How does a binder hold a surface that is oily and positively charged at once? This site, on a polyketide cyclase/dehydrase/lipid transport protein from Ilumatobacter, sets a nonpolar stretch of helix beside a pair of arginines, with loops at its flank. The binder is a nanobody, and residues are numbered sequentially along each chain, not by an antibody scheme.

Target: MKPWWVEREIAAPAGEAWALLVDVERWPAWGPSVSDAGLDGDAFGLGATGWVRTAVGVRVPFEITSFEDGEEWGWKVAGIPATDHRVRPVTDDRCVVGFGVPPLVAPYALVCRRALATIDGLLTG

Starting nanobody: QVQLQESGGGLVQAGGSLRLSCAASGNTDAFRFMGWYRQAPGKEREFVAAIDDDGGTEYADSVKGRFTISRDNAKNTVYLQMNSLKPEDTAVYYCASIFFAYWGQGTQVTVSS

In silico complex, binder last:
């Protein structure tokens, strides 16, 4: 089953968008479903683990299950495969940021579009 | 800690209109992403419309162009304006908080031909 990608072009370099996506401390600033988060070790990458506090206050573990530095990562949350995340450059000063989900219920597309709008604001404001 | 109260359902002829309301009380963070769902007899509950706290919306294909979701943040209330109603729209309509899985008790909408 192909993942469905929700995407936004942003007037910011891909490297800056990538840095925001892999900085676990910054996830609550743009991820509506995450109220807090932490990484267990020093480095974000394949096999890295940590925890998120959900919007309802429940703390759950995560593991990074796919990782292509500067391009894409995916994860499991509480043992369940979750969203993929990607960035691709358009120009030196523009990129596309996307969230990949398995076939979506429509409400989750709204959550992803809101997250992308917040990411845009953080990178361009 | 969170309460959702739907109102505005009723009996209406095909082609008619109804406006549903969902008054919310309690933790306002639970209301950032709100939605309407419906369940017809013998069918699974299905998504109708959703709205975020910034005016973003999403609709099921079956209602696009006929239904409009809106909100009044001062009143903590979400609305579903339903126009050009069809017998297929007959269902119990539920208001829900997307992240917190809170549901109202539902309001019956019946569309007669």
């Amino acid at each position: 089953m192909k993942p469905w990608w929700v995407e936004r072009e942003i007037a910011a370099p891909a490297g800056e968008a990538w840095a925001l996506l892999v900085d676990v401390e910054r996830w609550p600033a743009w991820g509506p479903s995450v109220s807090d988060a932490g990484l267990d070790g020093d480095a974000f990458g394949l096999g890295a683990t940590g925890w998120v506090r959900t919007a309802v206050g429940v703390r759950v573990p995560f593991e990074i299950t796919s990782f292509e530095d500067g391009e894409e990562w995916g994860w499991k949350v509480a043992g369940i495969p979750a969203t993929d995340h990607r960035v691709r450059p358009v120009t030196d000063d523009r990129c596309v940021v996307g969230f990949g989900v398995p076939p979506l219920v429509a409400p989750y597309a709204l959550v992803c579009r809101r997250a992308l709008a917040t990411i845009d604001g953080l990178l361009t404001g | 800690q969170v309460q959702l109260q739907e109102s505005g359902g009723g009996l209406v002829q095909a082609g008619g209109s109804l406006r549903l309301s969902c008054a919310a009380s309690g933790n306002t963070d639970a209301f950032r992403f709100m939605g309407w769902y419906r369940q017809a007899p013998g069918k699974e509950r299905e998504f109708v419309a959703a709205i975020d706290d910034d005016g973003g919306t999403e609709y099921a294909d079956s209602v696009k162009g006929r239904f409009t979701i809106s909100r009044d943040n001062a009143k903590n209330t979400v609305y579903l304006q339903m126009n050009s109603l069809k017998p297929e729209d007959t269902a119990v309509y539920y208001c829900a908080s997307i992240f917190f899985a809170y549901w109202g008790q539902g309001t019956q909408v019946t569309v007669s031909s």

All structures and effects on binding here are computed, and none is measured.

At the start, the nanobody's CDR2 loop forms salt bridges from D52 and D53 to the target's R114, and from E58 to the target's R113. Binder F33, in CDR1, lies against the target's P32, L110, V111 and R114, while binder F99 and F100, in CDR3, cover the flanking loops. Each variant is built from, and compared with, the best design so far, called the incumbent. Edits always name binder residues.

## Variant 1

What does G56D+E58L do to binding?

Prediction: Binding becomes stronger.

Both positions are in CDR2. Binder G56 only grazed the target's L110, whereas D56 rests against it and forms a salt bridge with target R113. Position 58 gives up its own bridge to that arginine, and the new leucine settles on target P107. Binder D54 also gains a bridge to target R114, while framework F47 leaves target A106. The pair plausibly works as a trade, moving the acid and freeing position 58 for a nonpolar contact. Both edits are carried forward.

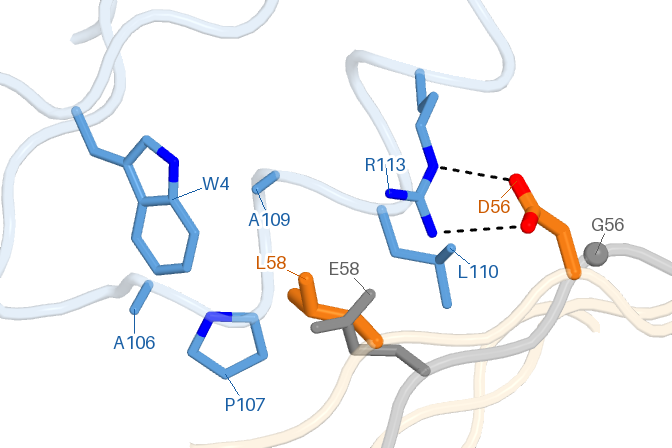
G56D+E58L near target P107, L110 and R113, with old side chains gray, new ones orange and target residues blue. In every panel, a dashed line is a polar contact in that particular model; a bond that most other predictions lack is treated as absent in the text.

## Variant 2

How is R32Q+D52K+D53S expected to fare against the incumbent?

Prediction: Binding is likely to be greatly impaired.

The variant cannot be placed reliably, so only the old contacts can guide us. Removing CDR1's R32 should relieve a repulsion with target R114. But binder D52 and D53 both paired with that arginine, and replacing them with lysine and serine probably costs far more.

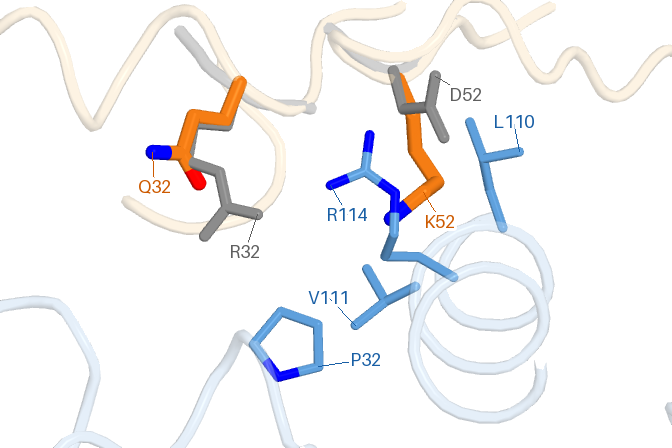
D52K+R32Q laid onto the earlier design's pose, near target L110 and R114.

## Variant 3

What verdict does D56Q+F99Y deserve?

Prediction: Unfavourable; binding goes down.

Neutral Q56 loses the bridge to target R113 and only brushes L110. In CDR3, Y99 gains a hydrogen bond to the backbone of target P32 and stays on S33, but gives up the phenylalanine's contacts with A55 and V111. Either the lost charge or the lost nonpolar contact could be responsible.

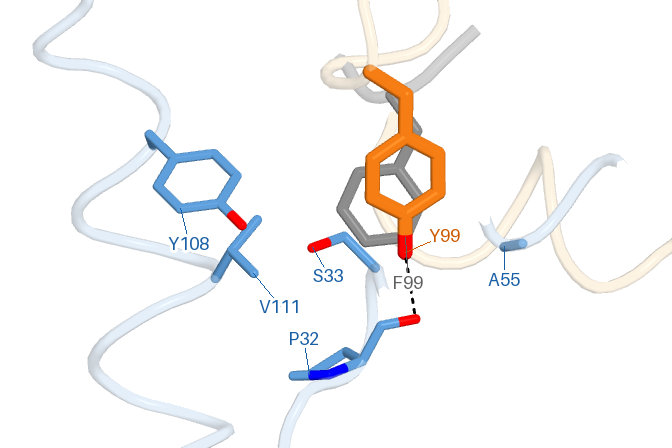
F99Y among target P32, S33, A55 and V111.

## Variant 4

Is F33Y+D52N a stronger or weaker binder than the incumbent?

Prediction: Weaker.

Binder Y33 keeps the target's L110 and V111 but lets go of P32 and R114. Uncharged N52 cannot form the salt bridge and hardly reaches target L110 or R114. Binder L58 picks up target L110, but framework Y37 leaves target P107, and binder F99 leaves target P32 and S33. Two modest substitutions seem to unsettle much of the interface.

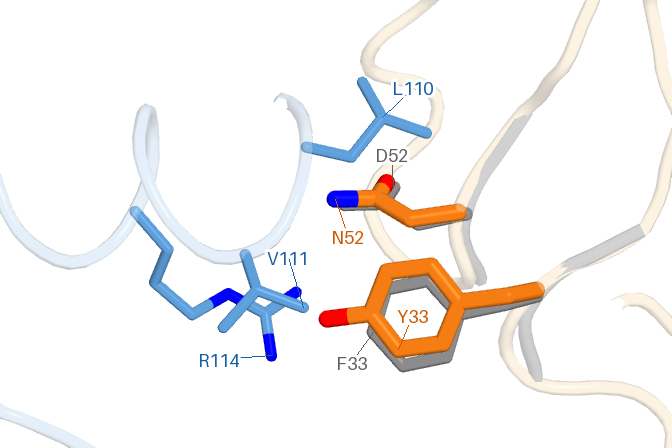
F33Y+D52N near target L110, V111 and R114, with the old binder laid onto the new pose.

## Variant 5

Is A50I+D56R+L58Y a favourable change?

Prediction: No, it is strongly unfavourable.

No dependable pose emerges. Arginine at binder 56 replaces the partner of target R113 with a like charge, an obvious suspect. The other CDR2 edits add bulk where A50 skimmed target L110 and L58 sat on target P107, so crowding may contribute.

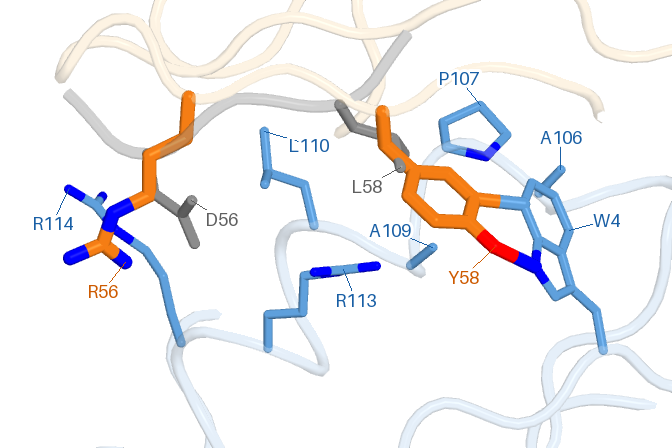
L58Y+D56R with target P107, L110, R113 and R114.

## Variant 6

What follows for binding from D54V+L58R?

Prediction: Binding becomes much weaker.

Binder D54 lay against target R114 and paired with its charge, while binder L58 covered target P107. The variant's placement is too uncertain to show new contacts. Losing an acid and adding a base near the target's arginines plausibly makes the surfaces less compatible.

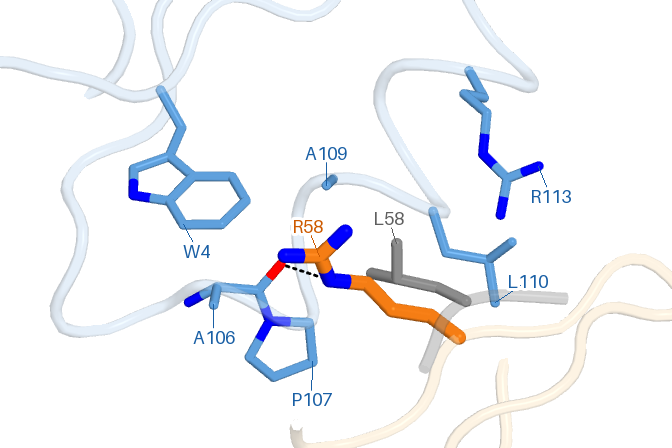
L58R with target P107, L110 and R113.

## Variant 7

What should we expect of R32L+L58F relative to the incumbent?

Prediction: Binding is likely impaired.

Binder L32 removes the like charge near target R114 but finds no lasting contact. Binder F58 shifts from target P107 to W4, A106 and A109, and binder F99 loses target A55. The ring reaches more of the target, but perhaps fits less well than leucine does on the proline.

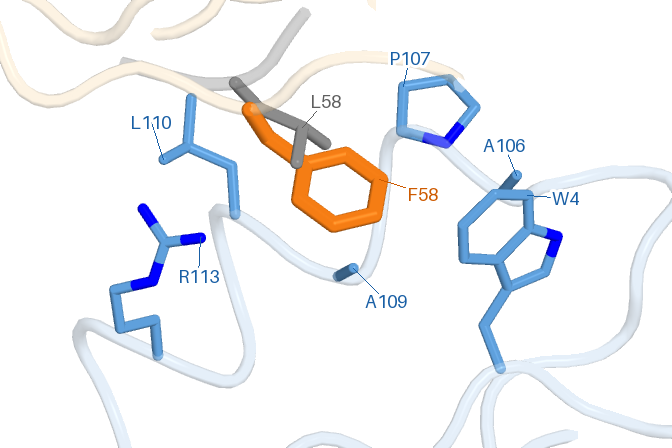
L58F with target W4, A106, P107 and A109.

## Variant 8

How would you judge L58D+I98V?

Prediction: Very unfavourable; binding drops sharply.

Binder D58 abandons target P107 and merely grazes A109 and R113, without a salt bridge. In CDR3, V98 sits against that proline, which I98 had only brushed. This apparently cannot make up for swapping a nonpolar contact for an unpaired charge.

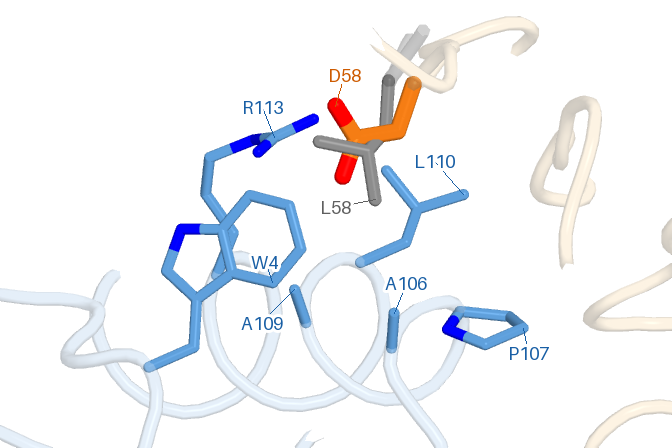
L58D with target P107, A109 and R113.

## Variant 9

Does F33H+I51L+L58D bind more or less strongly than the incumbent?

Prediction: Far less strongly.

The binder has no trustworthy position on the target. F33 covered the target's L110 and V111, L58 covered P107, and CDR2's I51 only skimmed L110. Making two nonpolar contact residues polar is the likely problem, though the edits cannot be separated.

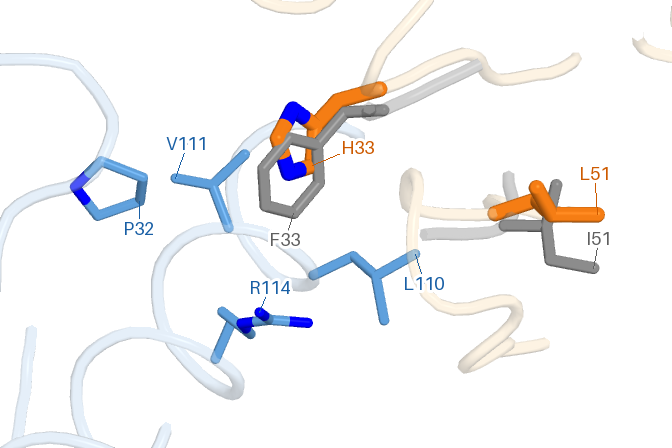
F33H+I51L with target P32, L110, V111 and R114.

## Variant 10

Would you call T57I+F100Y favourable?

Prediction: Neutral, neither favourable nor harmful.

In CDR2, I57 keeps the backbone hydrogen bond to target R113, as suits a bond that needs no particular side chain. Binder Y100 loses the phenylalanine's hold on target A55 and V56, and binder F99 slips off target P32. Those loop contacts may matter little. The incumbent stays.

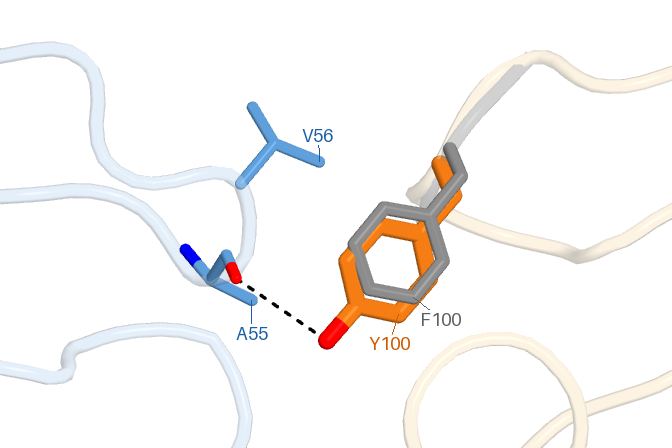
F100Y beside target A55 and V56.

## Variant 11

What consequence does D56S+F100Y+A101G have?

Prediction: Binding weakens greatly.

Binder S56 has no charge to offer target R113 and scarcely meets L110. Binder D52 also leaves that leucine, though L58 gains it. In CDR3, Y100 keeps target V56 but not A55, and position 101 has no persistent contact before or after. Since F100Y was tolerated in variant 10, suspicion falls on the missing acid, although glycine could also loosen CDR3.

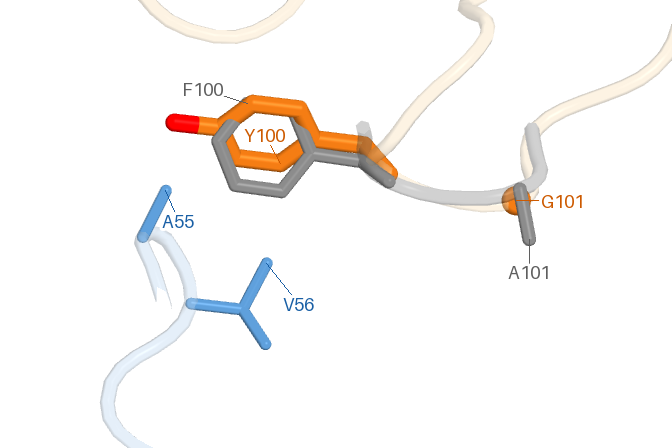
F100Y+A101G beside target A55 and V56.

## Variant 12

How is D53Y+I98V expected to compare with the incumbent?

Prediction: Binding is likely to be poorer.

Binder Y53 surrenders the salt bridge to target R114 and finds nothing stable in its place. Binder V98 again moves into contact with target P107. A little extra nonpolar contact seems a poor exchange for the charge pair.

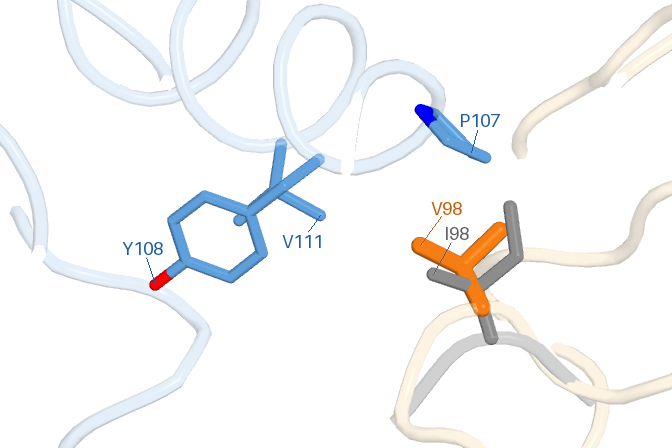
I98V with target P107, Y108 and V111.

## Variant 13

What is your verdict on L58Y+F100D?

Prediction: Unfavourable; binding falls.

Binder Y58 keeps target P107 and adds A106, but framework Y37 loses the proline, perhaps displaced by the larger ring. Binder D100 stays against target V56 and loses A55, putting a charge on a nonpolar patch. Either could explain the decline.

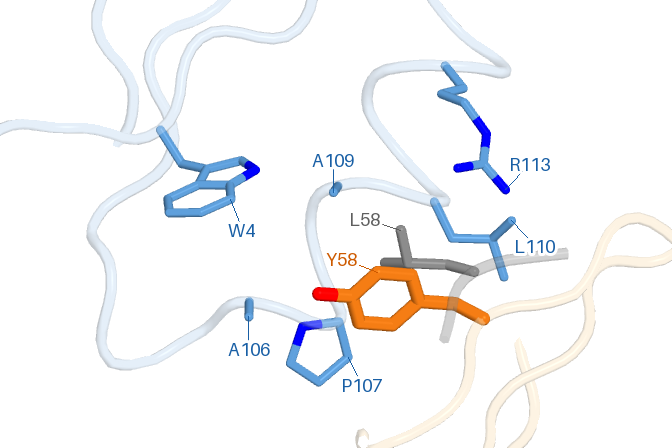
L58Y with target A106 and P107.

## Variant 14

Is D54E+L58F stronger or weaker than the incumbent?

Prediction: Weaker.

Binder E54 still lies against target R114 but no longer bridges to it. Binder D53 loses its bridge too, while D56 gains one and R32 is no longer close to that arginine. Binder F58 spreads over target W4, A106, P107, A109 and L110, and binder Y37 leaves P107. Broader contact apparently fails to offset the rearrangement.

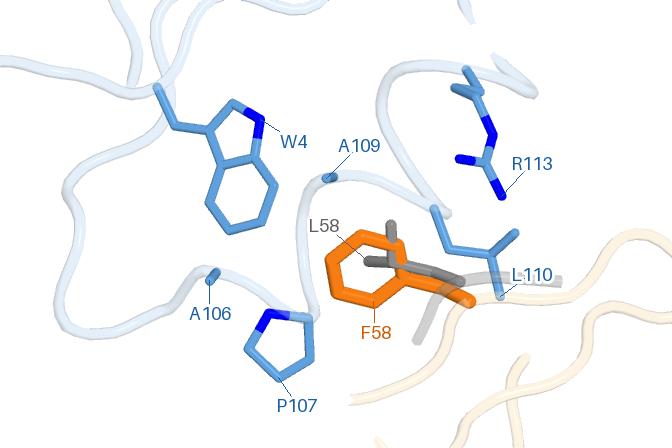
L58F with target W4, A106, P107, A109 and L110.

## Variant 15

Does R32P+F99Y help binding?

Prediction: No, it is unfavourable.

Proline at binder 32 removes the like charge and only brushes target R114, which binder D52 now leans on. Binder Y99 holds target S33 and V111 but loses target P32 and A55. Tyrosine at 99 has now appeared in both this setback and variant 3, hinting that its hydroxyl is unwelcome, though proline may also strain CDR1.

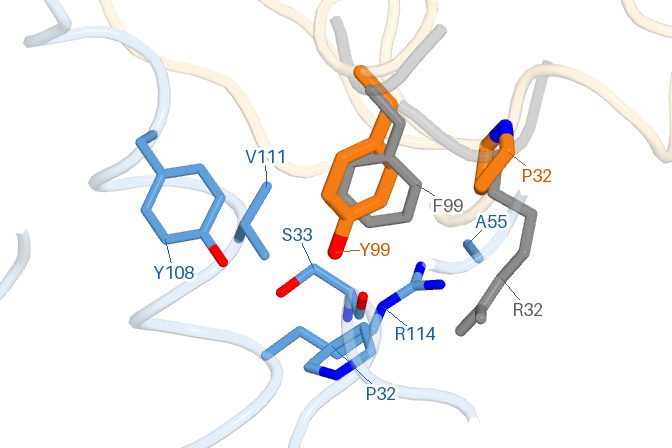
F99Y+R32P with target P32, S33, V111 and R114.

## Variant 16

What does F99I+F100Y mean for binding?

Prediction: Binding strengthens.

Binder I99 keeps target P32, S33 and V111 and releases A55. Binder Y100 covers target A55 and V56, as phenylalanine did. A compact, nonpolar side chain may sit better at 99, but with no new contact the reason is uncertain, and the edits may act together. Both pass into the new incumbent.

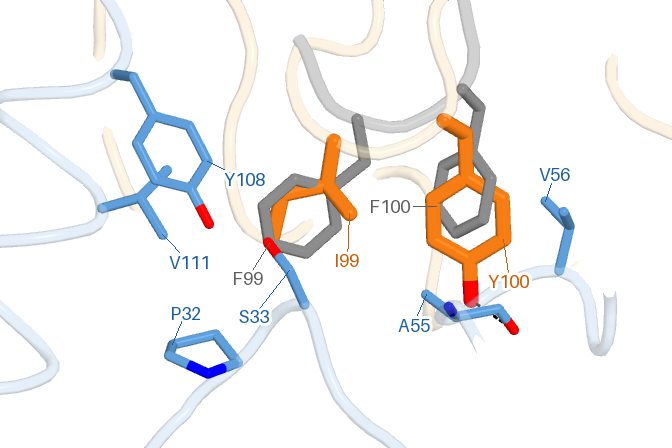
F99I+F100Y with target P32, S33, A55, V56 and V111.

## Variant 17

What outcome do you expect for A50R+Y100T?

Prediction: Binding is likely to be severely impaired.

The variant finds no convincing pose. Binder A50 sat at the edge of target L110, where a long, positive arginine could crowd the helix and repel the target's arginines. Binder T100 also removes the ring that covered target A55 and V56.

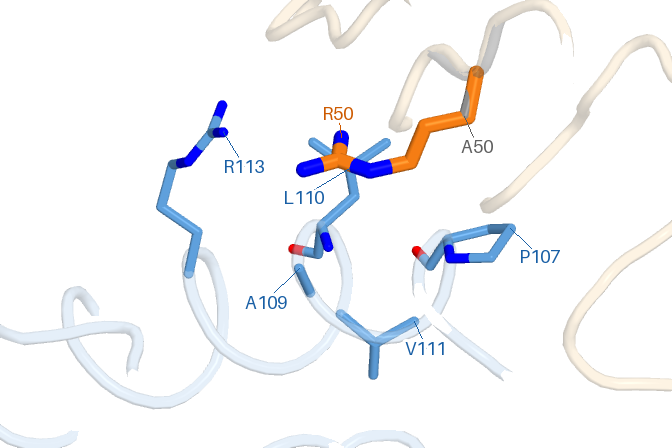
A50R laid onto the earlier design's pose, with target P107, L110 and R113.

## Variant 18

What verdict would you give D29Q+D54G+Y100G?

Prediction: Favourable; binding goes up.

In CDR1, Q29 just reaches target A55, where D29 had no regular contact. Binder G54 gives up the bridge to target R114, G100 only grazes target V56, and binder I99 loses target P32 and S33. The contacts do not explain the gain. They do suggest that the acid at 54 and the ring at 100 are dispensable, which points toward the arginine edits in variants 6 and 17. All three edits are kept.

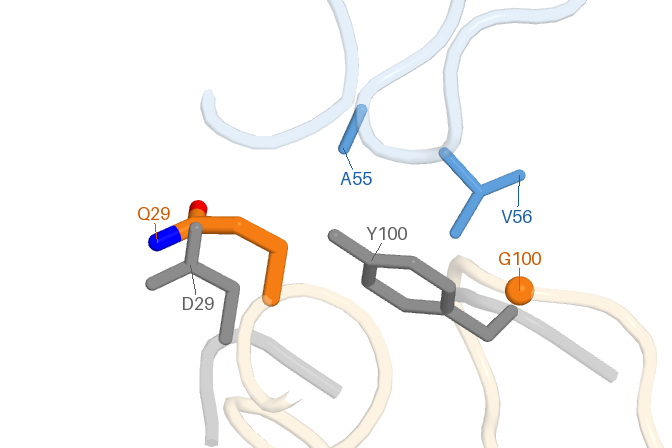
Y100G+D29Q beside target A55 and V56.

## The resulting design

Variant 18 is the best overall, with a confidently modelled interface and predicted binding far better than the start's. Its net edits are D29Q+D54G+G56D+E58L+F99I+F100G.

Final nanobody: QVQLQESGGGLVQAGGSLRLSCAASGNTQAFRFMGWYRQAPGKEREFVAAIDDGGDTLYADSVKGRFTISRDNAKNTVYLQMNSLKPEDTAVYYCASIIGAYWGQGTQVTVSS

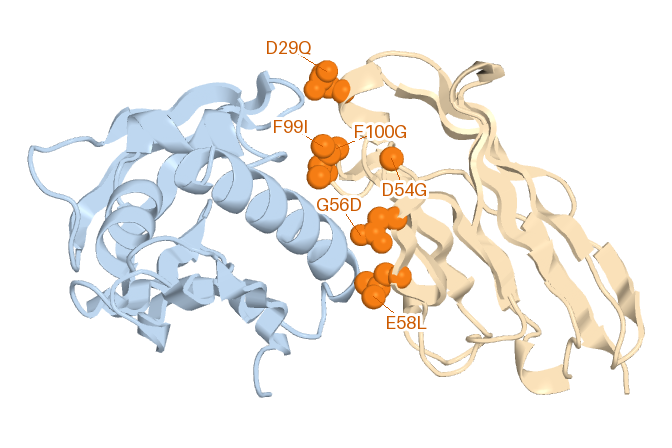
The final complex, with the target pale blue, the binder pale orange and side chains that differ from the start as orange spheres.

## What this target wants

Every variant combines edits, so lessons about single positions are inferences. The predictions favour acids at binder 52 and 53 for target R114, and at binder 56 for target R113, which the backbone of binder 57 also holds. Beside them they favour nonpolar cover for the helix: binder F33 on target L110 and V111, binder L58 with framework Y37 and F47 on target P107, and binder I99 on target V111. Extensive contact with the flanking loops appears optional, and binder 54 and 100 can be glycine.

The predictions argue against neutralising the acids at binder 52, 53 or 56, and against adding positive charge to CDR2. They also disfavour variants with an aromatic or charged residue at binder 58, a more polar ring at 33 or 99, or a larger side chain at 50. Binder R32 remains close to target R114, yet no variant that replaces it is predicted to bind better.